Biochemist: The target is a DUF1007 family protein from Cardiobacterium, possibly just one domain of it: MKTPLLLLLYPALALAHPHQWIDLRITPETDASGALIALHESWEFDPYSSEVLLQRNQDAVALAQFKKDIDQFFADQRGFTYSQTLTFAAPRDTKIDTSGGILRYHYTLPLTQPARGALQFKIYENSYYMDVTYAADQTKQWDNGCRLTIREANPSAEEEELAASFDQNAQAPAGLGAVFAQTSELQCSE

The starting binder is a nanobody, numbered sequentially along its chain: QVQLQESGGGLVQAGGSLRLSCAASGRTDSIKAVGWFRQAPGKEREFVAAVFWRFGFTYYADSVKGRFTISRDNAKNTVFLQMNSLKPEDTAVYYCAGQLENRYLDKPEDYDYWGKGTQVTVSS

Backbone model:
Amino acid sequence: MKTPLLLLLYPALALAHPHQWIDLRITPETDASGALIALHESWEFDPYSSEVLLQRNQDAVALAQFKKDIDQFFADQRGFTYSQTLTFAAPRDTKIDTSGGILRYHYTLPLTQPARGALQFKIYENSYYMDVTYAADQTKQWDNGCRLTIREANPSAEEEELAASFDQNAQAPAGLGAVFAQTSELQCSE
Amino acid sequence: QVQLQESGGGLVQAGGSLRLSCAASGRTDSIKAVGWFRQAPGKEREFVAAVFWRFGFTYYADSVKGRFTISRDNAKNTVFLQMNSLKPEDTAVYYCAGQLENRYLDKPEDYDYWGKGTQVTVSS
């Protein structure tokens, strides 16, 4: 299939990658010792994408199929890059929230082993079809002792031109999304 | 906690050009997009152009497409609106606005911070 199911048909807005914009929110979950054991992720779609996707999926049968399609899309295209070895179990508690006409996709991503110390990572969509950035209201300190620092991406002019060369039907290289991803550092107690 | 300051307005003859600037200060790392709007006397505020803060992707109202160019200089926290081939109907107060979340680019109610405006007058 040449066209992804989440494709936004709004040619005046995005003629090249990216075609969708995500406000990302994360919440770290710790065990009693303060080690990180899971991340809760919330991916909020821009209103142009939300409007198109929700208009196409209004009845219960269509919405059920859409949930299956978005689950598969995130399983295939959600990218993570880590500075240390981390292993995740399958996502749990996947759900769609459509309140206010905005599409939000949520899940919990458990670690197979608790993690301590400073963890450095990127969260992105693999092909850069979606530009993923933290929401302005992203919490950066939690009562469980976790602290998040966010650093902006610094792509070269050549990398920006490469992204601009891919229209909605082109296949971008795997990992293009990481080039434009913000770098996160999360530390949950020592 | 974001402040926006427009400059570069003035009087110009039809067919002429002006370059508007919008300088942002404060917590500018929270901005997702900057838009330009304009308001002529007796009319509602209307969308002109917007640019995404991170990577310079742009969007234009049909009425200015091909004549106006929006751009950004993130090193100086400044957004520009280059206005060419100006017409008397471009006469308005021009406002820059900042958006903190991915919202509609052409709706004034979706912008969180606003400048005070700069007058552009195009004489025939």

How does it sit?

Structural biologist: All three binding loops take part. In CDR1, Lys32 pairs with the target's Asp23. CDR2 lays phenylalanines against target Pro18, Trp21, Pro155 and Phe180, while its Arg54 reaches two carboxylates. CDR3 covers target Asp23 and the helix bearing Pro47 and Tyr48. The structures and every effect on binding come from a prediction model's assessment, not from measurement.

Biochemist: What does Trp53Arg do? That CDR2 tryptophan has no consistent contact with the target.

Structural biologist: The modelled interface improves greatly, and this becomes the working design. Arg53 forms a salt bridge with target Glu152, and the binder's Phe55 trades Pro155 and Phe180 for Pro18, Trp21 and Asp131. A positive charge probably suits this acidic patch.

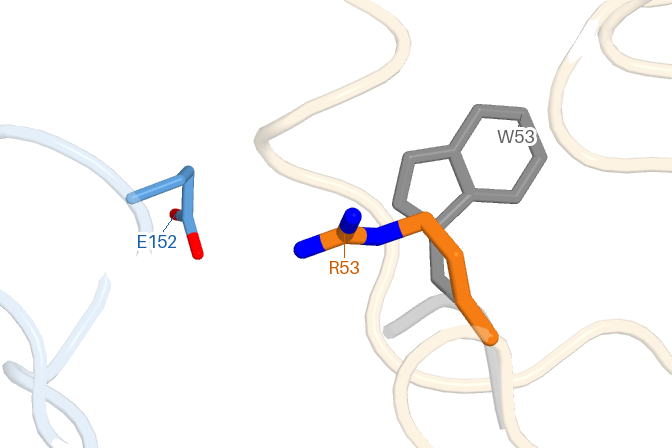
Trp53Arg beside target Glu152, with the old side chain gray, the new one orange and target residues blue. Only one of the repeated predictions is pictured each time, with dashes for its possible hydrogen bonds; a bond that most other predictions lack is treated as absent in the text.

Biochemist: And Arg54Ser? The arginine pairs with target Asp131 and Glu152, rests on Thr133 and hydrogen-bonds to Phe180's backbone.

Structural biologist: The modelled interface deteriorates sharply, leaving no reliable pose. Serine presumably lacks the reach and charge to tie those residues together.

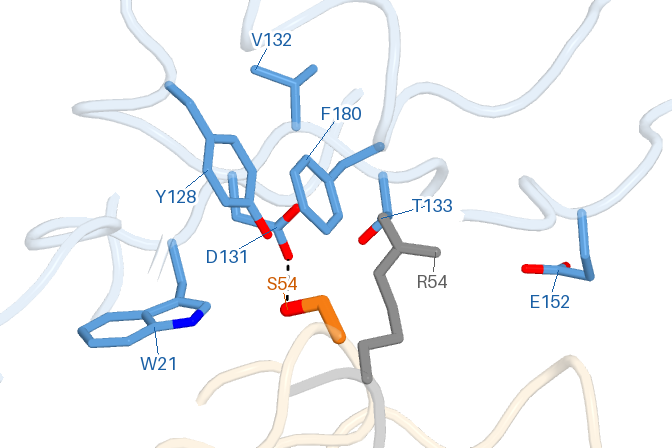
Arg54Ser with target Asp131, Thr133, Glu152 and Phe180.

Biochemist: Phe55Gly removes the ring lying against target Pro18, Trp21 and Asp131. What follows?

Structural biologist: The modelled interface improves, so Gly55 joins the working design. It only grazes target His17 and Pro18, but neighbouring Arg54 rearranges, giving up its Asp131 and Glu152 salt bridges and gaining a backbone hydrogen bond to Trp21. Glycine's small size or flexibility may let the loop settle this way.

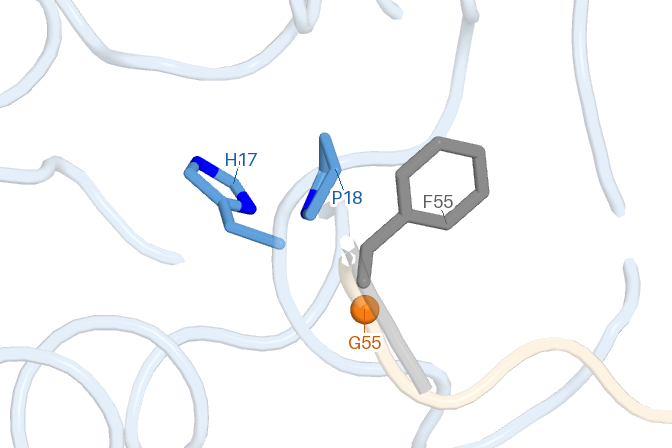
Phe55Gly near target His17 and Pro18, with the old binder laid onto the new pose.

Biochemist: What about Gly55Ala, adding a methyl where glycine skims the target?

Structural biologist: Here the modelled interface deteriorates. Ala55 packs against target Pro18, but Arg54 returns to its earlier partners, losing the Trp21 bond and a salt bridge to Glu160. Even a methyl seems to disturb the loop.

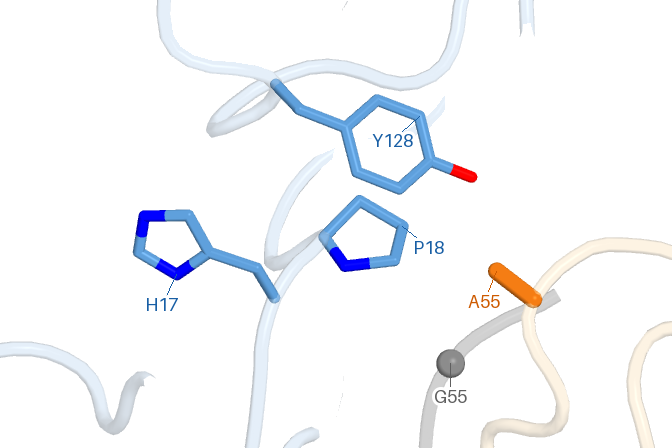
Gly55Ala with target His17, Pro18 and Tyr128.

Biochemist: Phe57Tyr puts a hydroxyl on the CDR2 ring touching target Trp21. How does it fare?

Structural biologist: The modelled interface is essentially unchanged, and Phe57 stays. Tyrosine keeps Trp21, adds Tyr10 and Ala14, and hydrogen-bonds to His19. These extra contacts bring no clear benefit; the shared ring may be what matters.

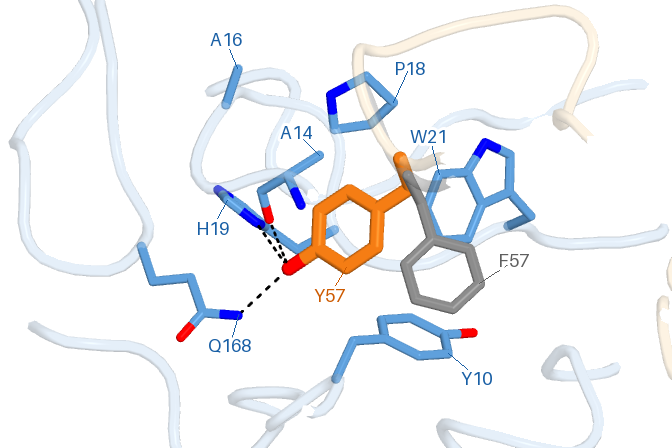
Phe57Tyr with target Tyr10, Ala14, His19 and Trp21.

Biochemist: Lys32 pairs with target Asp23 and hydrogen-bonds to Thr133 and the Tyr134 backbone. What happens with Lys32Tyr?

Structural biologist: A large deterioration of the modelled interface, with no dependable placement of the binder. A bulky neutral ring probably cannot replace an amino group serving three partners.

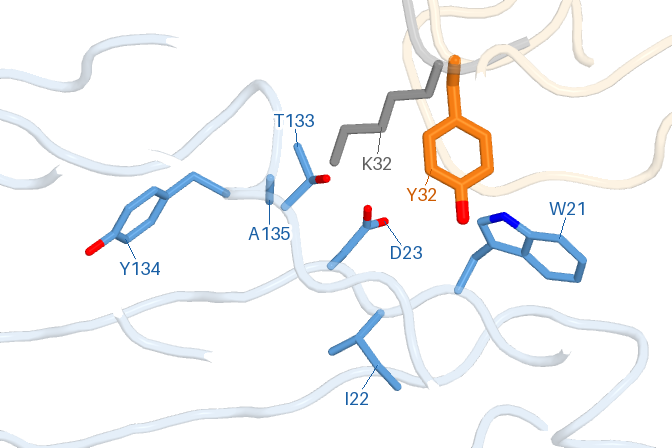
Lys32Tyr with target Asp23, Thr133 and Tyr134.

Biochemist: And Gly55Tyr, where glycine brushes target His17 and Pro18?

Structural biologist: The modelled interface deteriorates badly. Tyr55 contacts target Pro18, Trp21 and Asp131 and hydrogen-bonds to Trp21, but Arg54 loses its own bond to Trp21. The ring's contacts apparently cannot compensate for rearranging that neighbour.

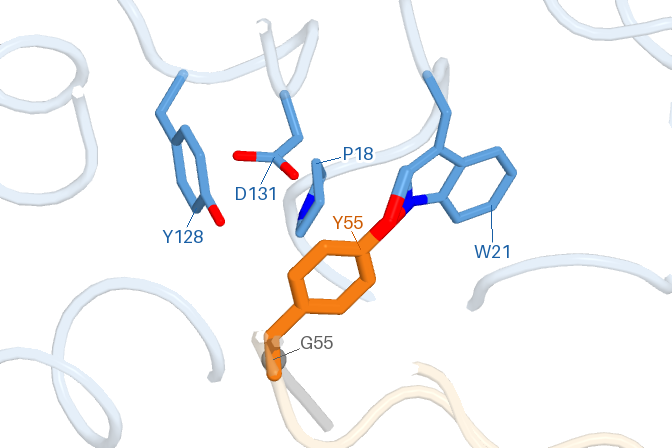
Gly55Tyr with target Pro18, Trp21 and Asp131, the old binder laid onto the new pose.

Biochemist: Gly55Leu offers an aliphatic side chain at that same light contact. What then?

Structural biologist: Again the modelled interface deteriorates severely, and no credible pose emerges. That suggests the difficulty extends beyond aromatic rings.

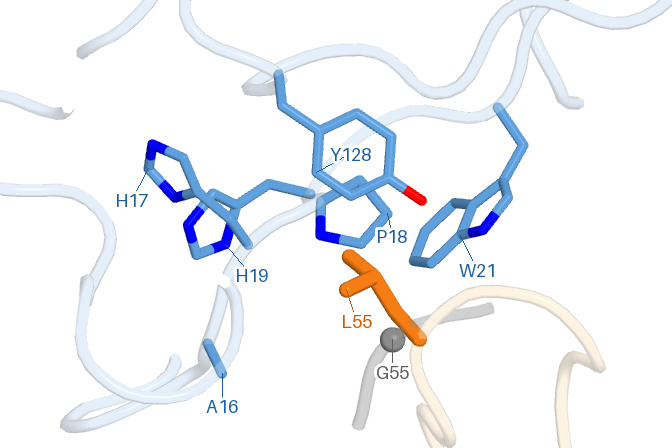
Gly55Leu near target His17, Pro18 and Trp21, with the variant laid onto the earlier design's pose.

Biochemist: In CDR3, Tyr104 rests on target Pro47 and Tyr48. What does Tyr104Lys do?

Structural biologist: It leaves the modelled interface about level, so Tyr104 remains. Lysine keeps both contacts, likely through its hydrocarbon stem, and adds a salt bridge to target Glu51. A ring appears optional here.

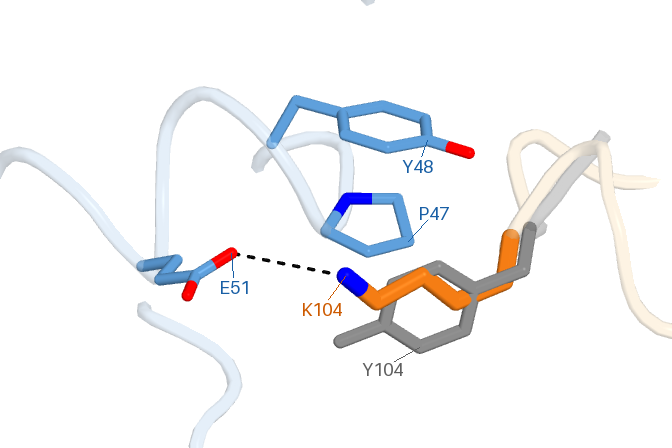
Tyr104Lys with target Pro47, Tyr48 and Glu51.

Biochemist: And Glu101Asn? This CDR3 glutamate touches target Ala136 and lies near Asp23 and Asp137.

Structural biologist: The modelled interface improves, and the working design takes Asn101. It packs against target Asp23 and Ala135 and hydrogen-bonds to Ala136's backbone, although the binder's Arg103 loses a salt bridge to Asp23. Relief of charge repulsion and the new bond probably both help.

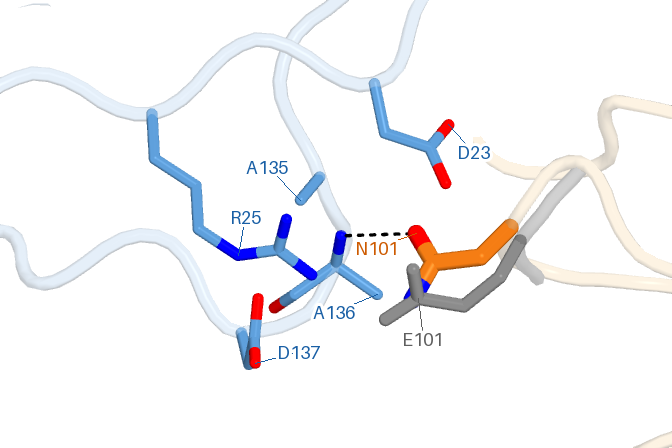
Glu101Asn with target Asp23, Ala135, Ala136 and Asp137.

Biochemist: Leu105 leans on target Tyr48 and bonds to it through the backbone. What about Leu105Pro?

Structural biologist: The modelled interface deteriorates markedly. Proline makes no lasting contact, the binder shifts, and Lys32 loses its salt bridge to target Asp23. Proline's constrained backbone and the missing leucine side chain could both contribute.

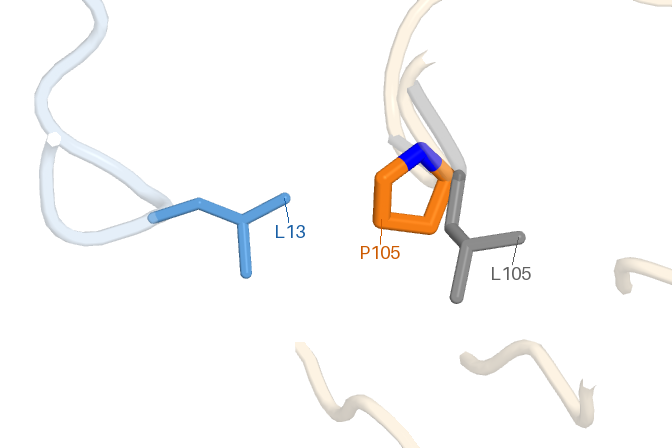
Leu105Pro near target Leu13, with the old binder laid onto the new pose.

Biochemist: Asn101Ser shortens the residue contacting target Asp23, Ala135 and Ala136. With what effect?

Structural biologist: The modelled interface deteriorates. Serine scarcely reaches Asp23, the Ala136 hydrogen bond disappears, and the binder's Leu100 also leaves Ala136. Neutrality alone seems insufficient without the amide's reach.

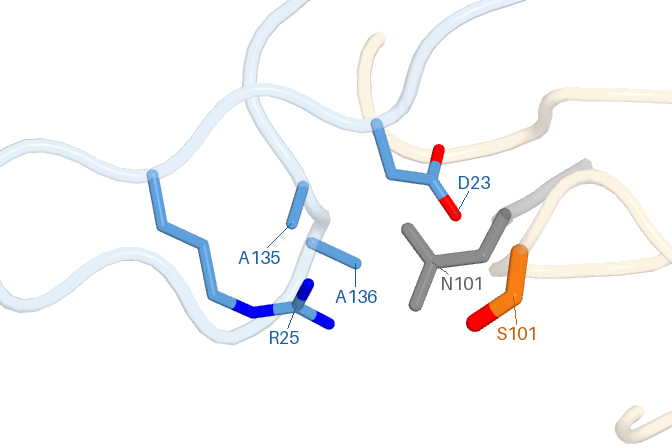
Asn101Ser with target Asp23, Ala135 and Ala136.

Biochemist: What of Leu105Gly, removing the side chain against target Tyr48?

Structural biologist: The deterioration of the modelled interface is steep, and no pose is trustworthy. Glycine can still make backbone hydrogen bonds, so leucine's packing, or its support of the loop, probably matters.

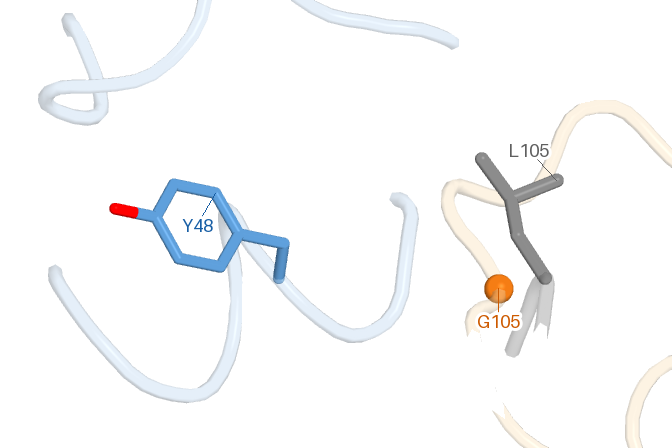
Leu105Gly beside target Tyr48.

Biochemist: Asn102 sits among target Trp21, Asp23 and Asp46, bonding to Asp23 through both side chain and backbone. How does Asn102Asp compare?

Structural biologist: The modelled interface deteriorates. The packing and backbone bond survive, and Arg103 regains its salt bridge, but the side-chain bond is lost. A donor has become a negative charge beside target Asp23, the likely cost.

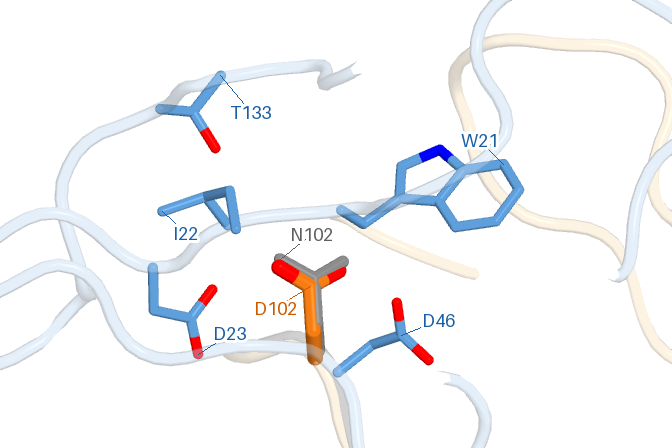
Asn102Asp with target Trp21, Asp23 and Asp46.

Biochemist: And Gly55Glu, placing a charge where glycine grazes target His17 and Pro18?

Structural biologist: With that substitution the modelled interface deteriorates. Glutamate makes only glancing contact with target Glu160, and Arg54 loses its Trp21 bond and Asp131 packing. As with alanine and tyrosine, a side chain here seems to unsettle its neighbour.

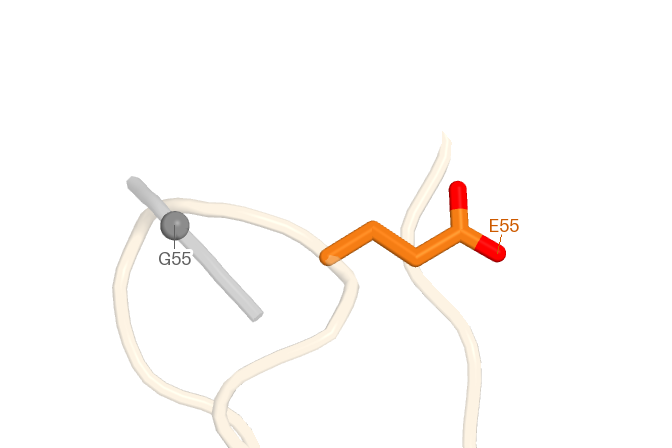
Gly55Glu, with the old binder laid onto the new pose and no target residue close enough to draw.

Biochemist: Which design comes out best overall?

Structural biologist: The one carrying Trp53Arg + Phe55Gly + Glu101Asn, whose interface is confidently predicted and far better than the starting one: QVQLQESGGGLVQAGGSLRLSCAASGRTDSIKAVGWFRQAPGKEREFVAAVFRRGGFTYYADSVKGRFTISRDNAKNTVFLQMNSLKPEDTAVYYCAGQLNNRYLDKPEDYDYWGKGTQVTVSS

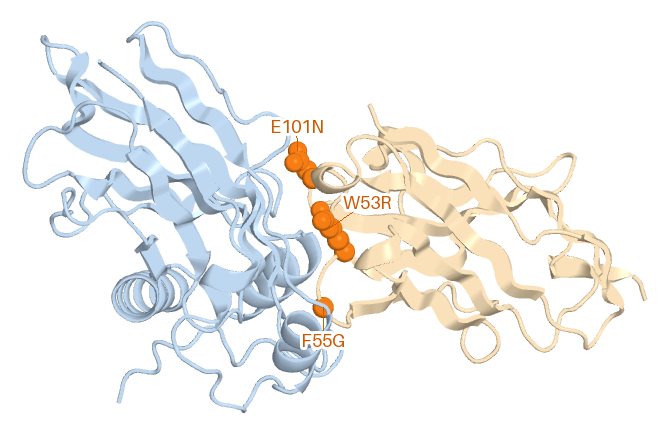
The final complex, target pale blue and binder pale orange, with side chains that differ from the start as orange spheres.

Biochemist: So what does this target want from a binder?

Structural biologist: The predictions favor positive or hydrogen-bond-donating groups facing its acidic surface. The binder's Lys32 and Asn102 hold target Asp23, Asn101 reaches the Ala136 backbone, and Arg54 spans Pro18, Asp131, Pro155 and Phe180 while pairing with Glu160. Arginine is also favored over tryptophan at 53, though its salt bridge does not persist, so the final contacts don't explain that preference.

The binder's Phe52 and Phe57 cover target Trp21, and Leu105 sits against Tyr48. Position 57 tolerates tyrosine, and 104 lysine. Position 55 does best as glycine, even when a side chain would add contacts. The predictions argue against acidic residues at 101 and 102, serine at 54 or 101, tyrosine at 32, and proline or glycine at 105.